Q: The target is a DUF302 domain-containing protein from Sulfurihydrogenibium: MKKGYYYVVIKNGNFDKVNDVLKTEIENHKWGVIHTMNVDKTVKSNTPHKTYLLCRADYLTEGLKFNKDVISVLIPCRISIYQDKNNIKILVEDVEASSSNFGVEDKRFKAFLKQVSEEMKSILQKTADHFEKRQNNPSM

The starting design is a 75-residue minibinder: SLVDYFIMLAGKMQYEEESVGNLKFLLKQFREVLTKDEFREVLDRVEKRLKEAKAAGEDPEVVDKMLAVVEELRQ

Predicted structure:
């Protein structure tokens, strides 16, 4: 079944170190952090969990030209990171996959959403690569 | 308008130490996609919001640092 999201798992990771690399990769891909949801603090959990709300201005500008309704539903892009036992999991919506649910048929807009999706996957994958030994992503 | 969207996004920022750098990074991106006049309007409206936040009791040290970011980017 095609999932609407992509994730990586970093085995035996240190949350603070993985989170720092994630923030660096977000910036390296030219995404700005608008807001940080400290989910763990909000729900009073001892297990670290954050969600970053992101903006990349050129993509927002381009997307609004294609389809204001769909973009208004999709923004802001979000990356979540949380501790899962001994592992760190990083997750993001696959906007290309989910765009089918919005009835997107325009080929150029689909290509744009694919580009955004690949950027987000790259952020996660490059973060995981930093903590090497190869991550398995079953969505492939 | 693009300005209204960018102001809405900037308005989601928390008044925390980390937000100072995040604001600077975000505004630099807005500068790359906006005209000079549009960017000046963004800076003016962000500044107004920050002054209102300070008056409303938000962390003055952080808000002052965010205001300094706006002033730095104005030149």
């Amino acid at each position: 079944m095609k999932k609407g999201y992509y994730y990586v798992v970093i085995k035996n990771g240190n949350f603070d170190k993985v989170n720092d690399v994630l923030k660096t990769e977000i910036e390296n891909h030219k995404w700005g952090v608008i807001h940080t949801m400290n989910v763990d603090k909000t729900v009073k959990s001892n297990t670290p969990h954050k969600t970053y709300l992101l903006c990349r201005a050129d993509y927002l500008t381009e997307g609004l030209k294609f389809n204001k309704d769909v973009i208004s539903v999709l923004i802001p892009c979000r990356i979540s990171i949380y501790q899962d036992k001994n592992n760190i999991k990083i997750l993001v919506e696959d906007v290309e996959a989910s765009s089918s649910n919005f009835g997107v048929e325009d080929k150029r807009f689909k290509a744009f959403l694919k580009q955004v999706s690949e950027e987000m996957k790259s952020i996660l994958q490059k973060t995981a690569d930093h903590f090497e030994k190869r991550q398995n992503n079953p969505s492939m | 308008s693009l300005v209204d969207y960018f102001i809405m996004l900037a308005g989601k920022m928390q008044y925390e130490e980390e937000s100072v750098g995040n604001l600077k990074f975000l505004l630099k991106q807005f500068r790359e996609v906006l005209t000079k006049d549009e960017f000046r309007e963004v800076l003016d409206r962000v500044e107004k919001r920050l002054k209102e936040a300070k008056a409303a009791g938000e962390d003055p040290e952080v808000v002052d640092k965010m205001l300094a970011v706006v002033e730095e980017l104005r030149q």

How does it sit?

A: Every structure and binding outcome here is computed rather than measured. The binder's first helix lays Leu2, Tyr5, Phe6 and Leu9 on a largely nonpolar target patch: Ile34, Cys55, Ala57, Leu60, Thr61 and Leu64. Binder residues 12 to 14 follow the target strand from Ile34 to Thr36. From the second helix, Glu18 forms a salt bridge with target Lys23, Phe25 covers target Glu27 and Lys30 to Gly32, and Gln29, Phe30 and Val33 gather around target Ala57.

Q: Binder Leu9 touches target Ile34 and Cys55, Lys12 touches Ile34 and hydrogen-bonds through the backbone to His35, and Glu58 has no steady contact. Tell me whether Leu9Phe, Lys12Met and Glu58Lys leave binding better or worse.

A: Better, by prediction, so all three carry forward. Phe9 additionally reaches target Leu60, Ile75 and Pro76, and Met12 adds packing on His35. Fuller nonpolar coverage probably helps, though no mutation is isolated.

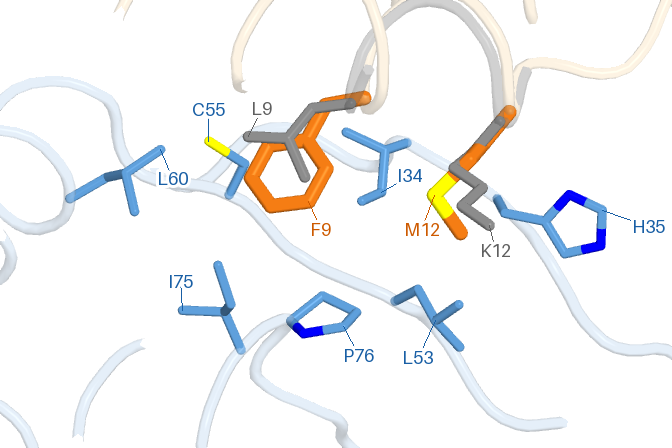
Leu9Phe and Lys12Met near target Ile34, His35, Cys55 and Leu60, with old side chains gray, new ones orange and target residues blue. The close-ups each come from a single predicted structure, whose polar contacts are dashed; the text goes by what most predictions agree on, which may be fewer bonds.

Q: Met12 lies on target Ile34 and His35, Asn22 grazes target Glu27 and Val33, and binder Val33 meets target Ala57 and Asp58. Might Met12Gln, Asn22Leu and Val33His bind more poorly?

A: Yes, far poorer binding is expected. No reliable pose emerges, so contacts cannot explain why.

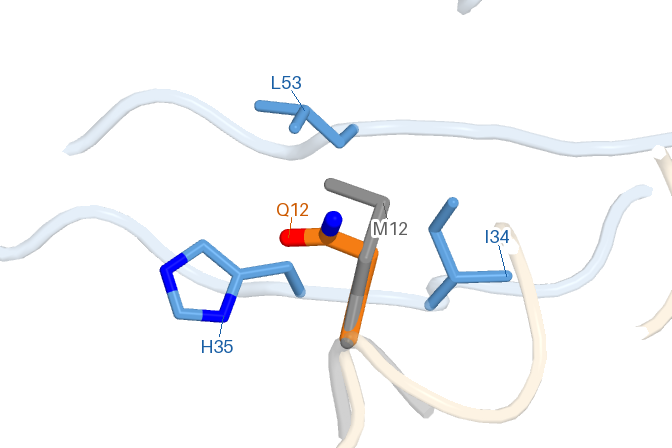
Met12Gln with target Ile34, His35 and Leu53.

Q: What verdict would you give Phe9Val, Met12Tyr and Phe25Asn? Phe9 fills the patch around target Cys55, Met12 follows the strand, and Phe25 covers target Glu27 and Lys30 to Gly32.

A: Unfavourable; predicted binding goes down. Val9 keeps only target Ile34 and Cys55, and Asn25 merely brushes Trp31 and Gly32. Tyr12 reaches Leu53 and Pro76 but loses the His35 bond. Replacing two broad rings with small side chains probably sacrifices too much packing.

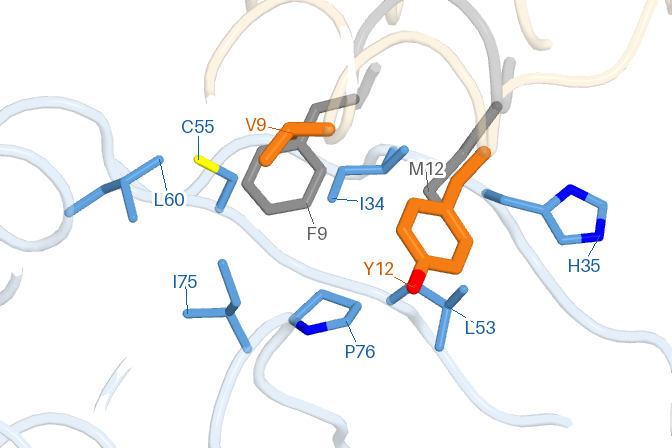
Phe9Val and Met12Tyr with target Ile34, Leu53, Cys55 and Pro76.

Q: Gln29 hydrogen-bonds to the backbone of target Lys30 and Ala57, binder Val33 rests on Ala57 and Asp58, and Met12 on the strand. Do Met12Val, Gln29Leu and Val33Ile help or hurt?

A: They hurt greatly in the prediction, leaving no trustworthy pose. Leucine cannot make glutamine's side-chain hydrogen bonds, which is one possible cause.

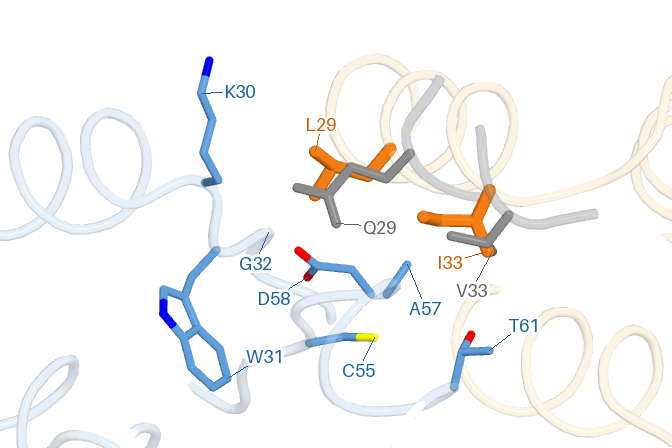
Gln29Leu and Val33Ile with target Lys30, Ala57 and Asp58.

Q: Tyr5 touches target Leu64 and Ile75, Phe9 sits by Cys55, and Glu18 pairs with Lys23. Are Tyr5Phe, Phe9Trp and Glu18Arg better or worse than the best design so far?

A: Far worse, as modelled. Trp9 keeps the same partners, but Phe5 loses target Ile75, and binder Met13 leaves target Ile34. Arg18 forfeits the salt bridge, plausibly because a positive charge suits Lys23 poorly.

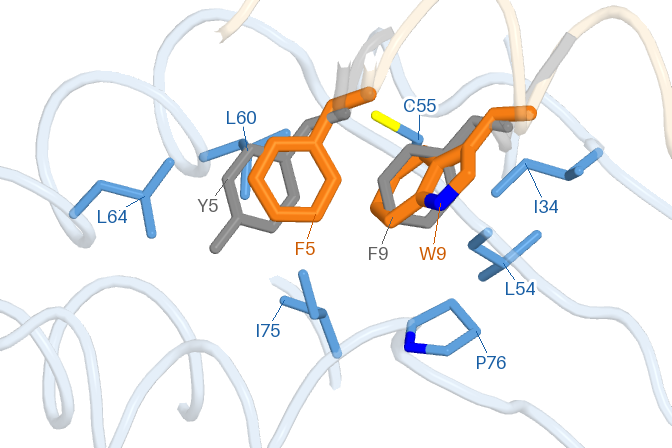
Phe9Trp and Tyr5Phe with target Ile34, Leu60, Leu64 and Ile75.

Q: Leu2 touches target Thr61, and Phe9 spans Ile34, Cys55, Leu60, Ile75 and Pro76. Might Leu2Phe with Phe9Gln weaken binding?

A: Yes, much weaker binding is expected. Phe2 gains target Leu64 and Lys65, but Gln9 retains only Ile34 and Cys55. A polar amide probably fits this greasy patch badly.

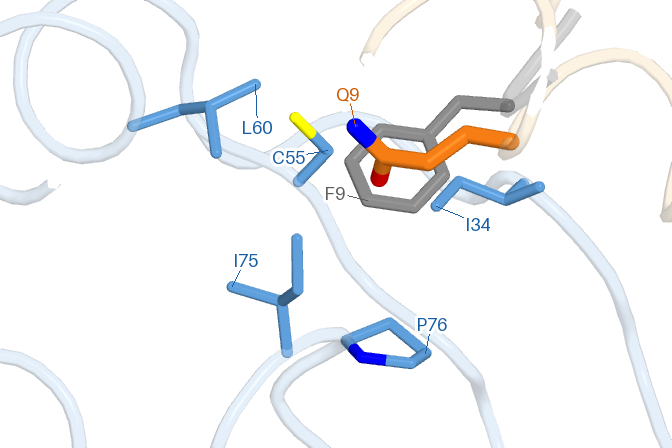
Phe9Gln with target Ile34, Cys55, Leu60 and Ile75.

Q: Gln14 lies against target His35 and bonds to the Thr36 backbone, while Glu16 has no lasting contact. Your verdict on Gln14Asn and Glu16Asp?

A: Favourable; predicted binding rises, and both are kept. Asn14 preserves those interactions, Asp16 stays free, and binder Asn22 settles on target Val33, though Met12 loses its His35 packing. Shorter side chains may suit the loop, but the contacts offer no clear explanation.

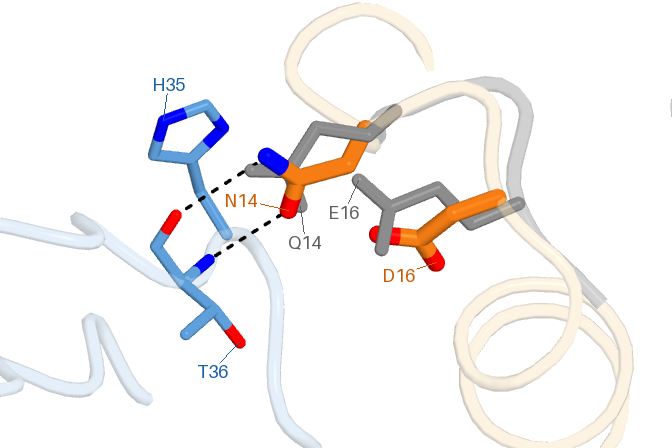
Gln14Asn and Glu16Asp with target His35 and Thr36.

Q: Leu2 meets target Thr61, Tyr5 meets Leu64 and Ile75, and Phe9 now meets Ile34, Cys55 and Leu60. Do Leu2Pro, Tyr5Leu and Phe9Met help or hurt?

A: They are predicted to hurt. Pro2 adds target Leu64, Leu5 keeps its partners, and Met9 trades Leu60 for Ile75 and Pro76. Binder Phe6 loses target Ala57 and Leu60. The aromatic rings may fill this surface better than their replacements.

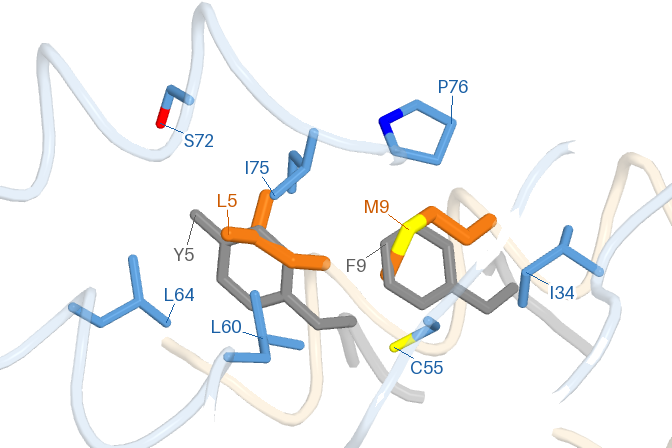
Phe9Met and Tyr5Leu with target Cys55, Leu60, Leu64 and Ile75.

Q: Phe9 and Met13 both touch target Ile34, Met13 also through a backbone hydrogen bond, and Gln29 bonds to target Lys30 and Ala57. Do Phe9Met, Met13Phe and Gln29Phe leave binding better or worse?

A: Far worse, computationally, with no dependable pose. Losing the Gln29 amide is again a suspect, but the cause is unresolved.

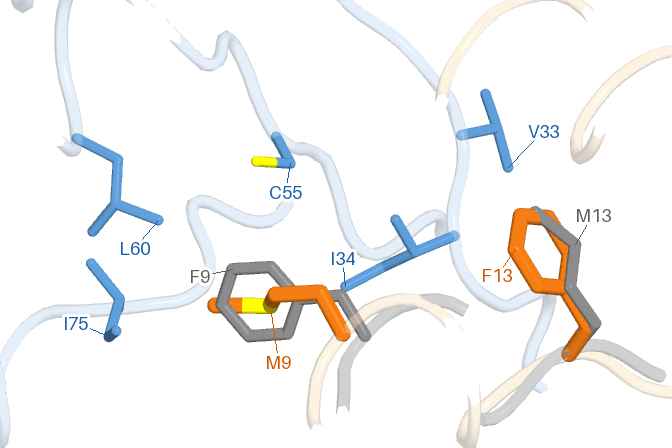
Phe9Met and Met13Phe with target Val33, Ile34 and Cys55.

Q: Asn14 holds target His35 and Thr36, Asn22 touches target Val33, and Gln29 bonds to the target backbone. Might Asn14Ser, Asn22Leu and Gln29Arg bind more poorly?

A: Yes, far more poorly by prediction, and the binder cannot be placed with confidence. Arginine can donate hydrogen bonds, but may be too long for the Gln29 site; the other mutations could equally be responsible.

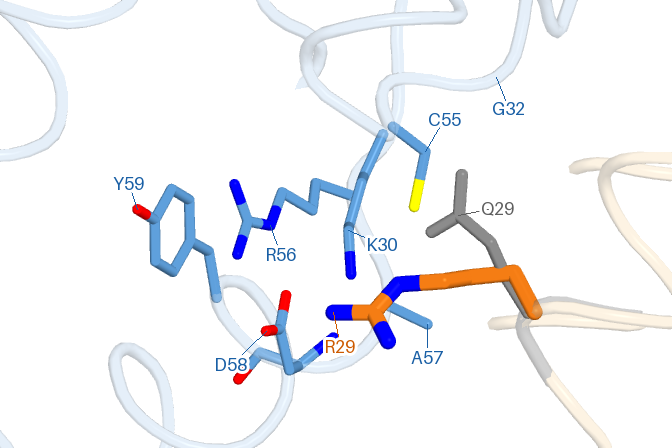
Gln29Arg, laid onto the earlier design's pose, with target Lys30, Arg56 and Ala57.

Q: What is your verdict on Asn14Glu and Lys58Glu? Asn14 engages target His35 and the Thr36 backbone; Lys58 touches nothing steadily.

A: Unfavourable; modelled binding falls. Glu14 stays against His35 but loses the Thr36 bond, perhaps because a carboxylate cannot donate a hydrogen bond as an amide can. Glu58 makes no contact, though its reversed charge could matter.

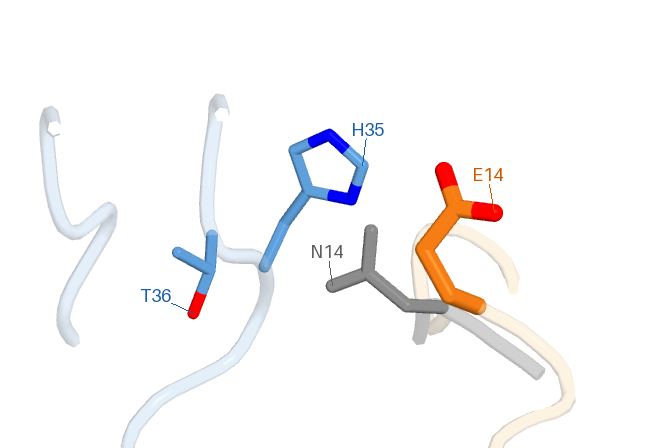
Asn14Glu with target His35 and Thr36.

Q: Phe9 covers target Ile34, Cys55 and Leu60, while Met12 and Asn14 line the strand from Ile34 to Thr36. Do Phe9Tyr, Met12Asp and Asn14Glu help or hurt?

A: They hurt badly in the model. Tyr9 loses target Leu60, Asp12 has no steady contact, and Glu14 again lacks the Thr36 bond. A charge beside nonpolar Ile34 is probably costly.

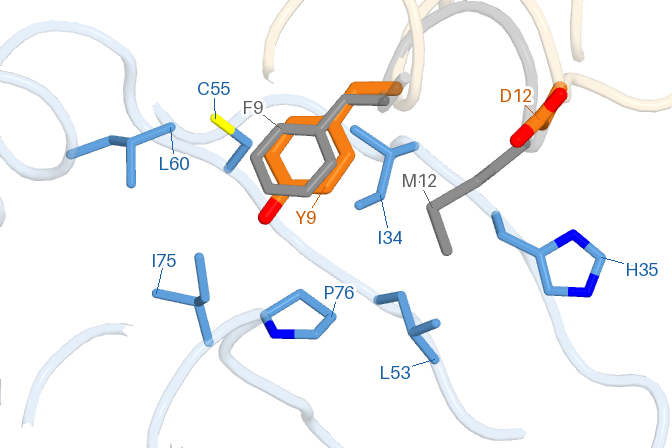
Phe9Tyr and Met12Asp with target Ile34, His35, Cys55 and Leu60.

Q: Met12 packs against target Ile34, Glu18 pairs with Lys23, and Phe30 touches Ala57. Is binding better or worse with Met12Gln, Glu18Ala and Phe30Ser?

A: Much worse, the prediction says. Gln12 keeps the backbone bond to target His35 but leaves Ile34, Ala18 loses the salt bridge, and Ser30 hardly reaches Ala57. These losses probably add up.

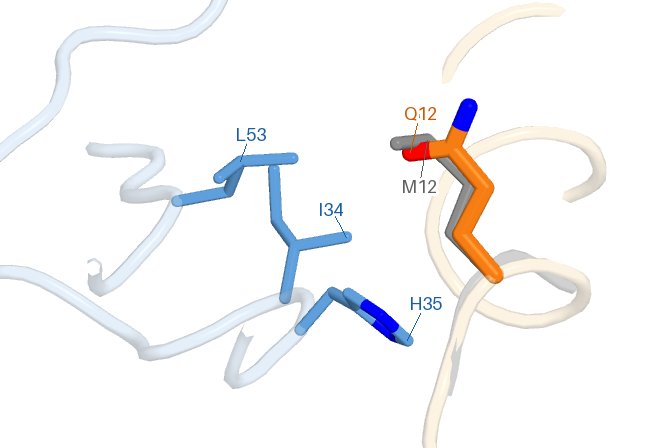
Met12Gln with target Ile34, His35 and Leu53.

Q: Phe9 occupies the target's Cys55 patch, and Phe25 spreads from target Glu27 to Gly32. Might Phe9Trp with Phe25Lys lower binding?

A: Yes, lower binding is expected. Trp9 swaps target Leu60 for Ile75 and Pro76. Lys25 gains a salt bridge with Glu27 but abandons Lys30, Trp31 and Gly32. An exposed charge pair may be a poor exchange for a ring's packing.

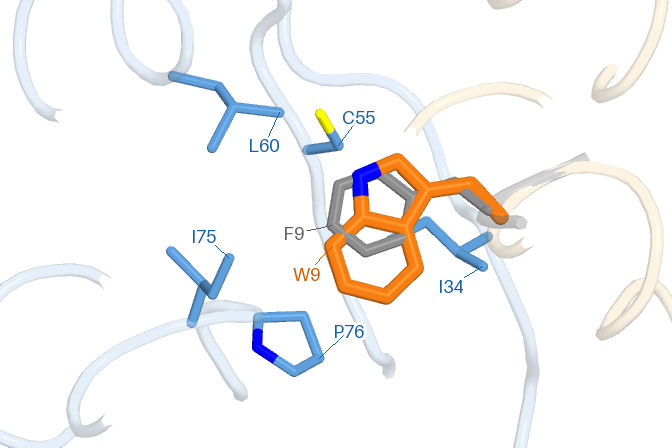
Phe9Trp with target Ile34, Cys55, Ile75 and Pro76.

Q: Phe9 touches target Ile34, Cys55 and Leu60; Arg49 has no steady partner. What verdict do Phe9Leu and Arg49Gln get?

A: Unfavourable; computed binding drops. Leu9 falls short of target Leu60, and Gln49 remains uninvolved. With the other mutation outside the interface, this is the clearest suggestion that phenylalanine's reach matters.

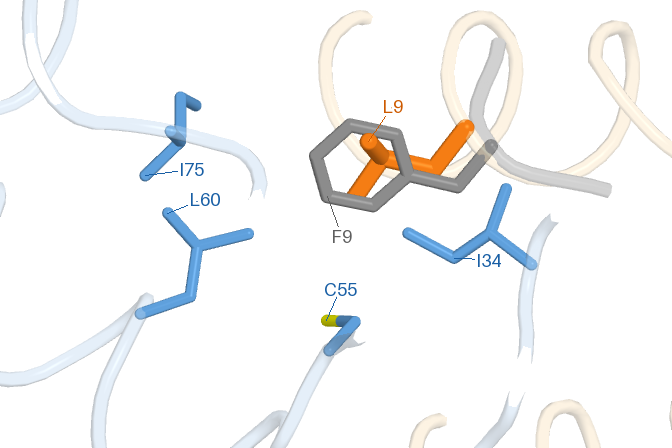
Phe9Leu with target Ile34, Cys55 and Leu60.

Q: Phe6 rests on target Ala57 and Leu60, Phe9 beside it, and Asn22 on target Val33. Do Phe6Leu, Phe9Met and Asn22Leu help or hurt?

A: They are predicted to hurt severely, with no credible pose. Every variant carrying Asn22Leu has ended this way, although it always comes with other mutations.

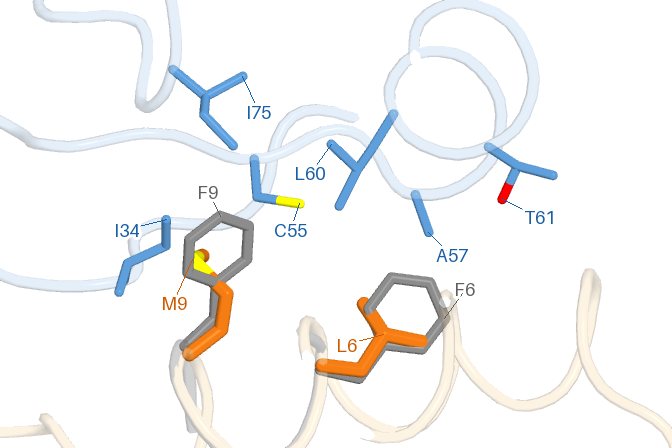
Phe9Met and Phe6Leu, laid onto the earlier design's pose, with target Cys55, Ala57 and Leu60.

Q: Asp16 and Ser19 lack steady contacts, and binder Val33 touches target Ala57 and Asp58. Tell me whether Asp16Glu, Ser19Asn and Val33Glu bind better or worse.

A: Far worse, as predicted binding goes. Glu33 keeps both partners and adds a hydrogen bond to target Thr61, but may be repelled by Asp58. Glu16 and Asn19 stay free, while binder Asn14 loses target His35 and Thr36.

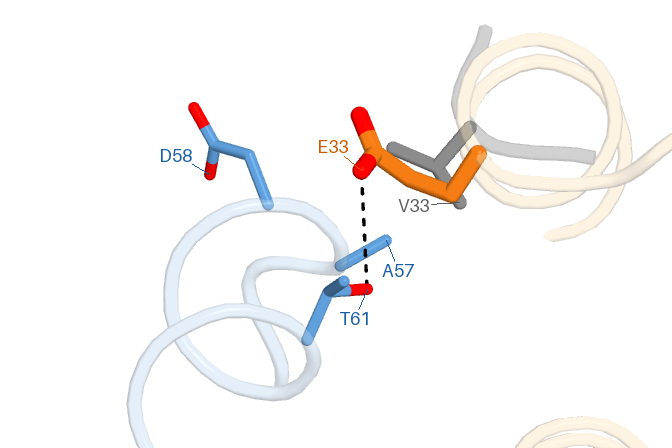
Val33Glu with target Ala57, Asp58 and Thr61.

Q: Met12 and Asn14 contact the target strand, and binder Val33 contacts Ala57 and Asp58. Might Met12Gln, Asn14Asp and Val33Tyr bind more poorly?

A: Yes, much poorer binding is expected. Gln12 only skims target Ile34 and His35, a possible cause. Asp14 bonds to His35 and the Thr36 backbone, so an acid can keep that link, and Tyr33 retains valine's partners. The contacts explain the large drop only partly.

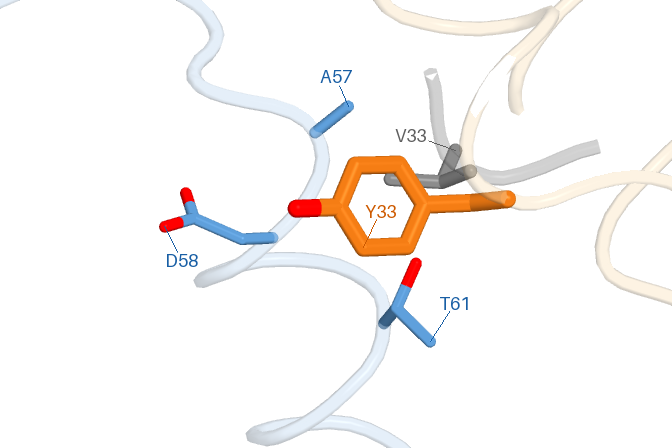
Val33Tyr with target Ala57, Asp58 and Thr61.

Q: Binder Leu34, Lys36 and Met66 have no steady target contacts. Your verdict on Leu34Met, Lys36Pro and Met66Lys?

A: Favourable; predicted binding goes up, and all three are kept. None touches the target, but binder Tyr5 gains target Leu60, Phe30 gains Cys55, and Asn14 bonds to His35, while Phe6 and Met13 lose packing. The effect is presumably indirect; proline near the start of the third helix might steady the fold.

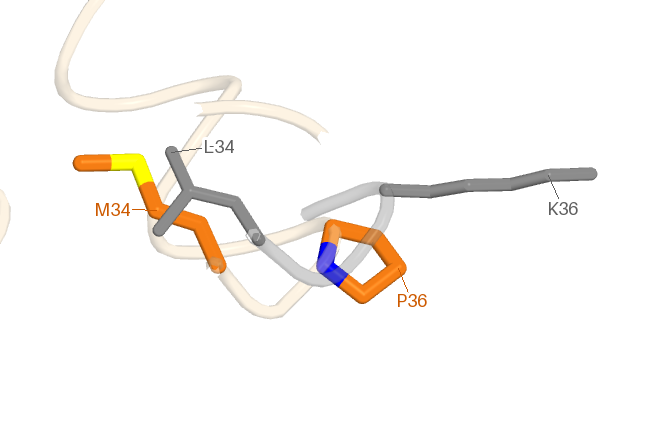
Leu34Met and Lys36Pro, with no target residue close enough to draw.

Q: Which design is best overall?

A: That one, with a confident modelled interface and far better predicted binding than the start: SLVDYFIMFAGMMNYDEESVGNLKFLLKQFREVMTPDEFREVLDRVEKRLKEAKAAGKDPEVVDKKLAVVEELRQ

It carries Leu9Phe, Lys12Met, Gln14Asn, Glu16Asp, Leu34Met, Lys36Pro, Glu58Lys and Met66Lys.

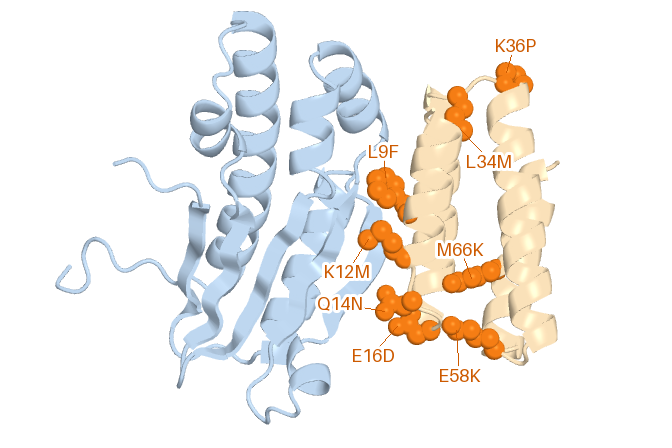
The final complex, target pale blue and binder pale orange, with side chains that differ from the start as orange spheres.

Q: What does this target want from a binder?

A: The predictions favor aromatic packing on its nonpolar patch: binder Phe9 on target Ile34, Cys55 and Leu60, flanked by Tyr5 and Phe30, with Phe25 over target Trp31 and Gly32. Along the target strand, they favor nonpolar Met12 against Ile34 and a short amide, Asn14, bonding to His35 and Thr36. In the second helix, they favor keeping acidic Glu18 opposite target Lys23, Asn22 against target Val33, Gln29 bonded to the target backbone, and a small valine at binder position 33 beside target Ala57 and Asp58.

They disfavor smaller or more polar residues at binder positions 9 and 25, polar ones at 12, leucine at 22, replacing Gln29, and bulk or negative charge at 33. Since mutations always came in groups, each preference remains an inference.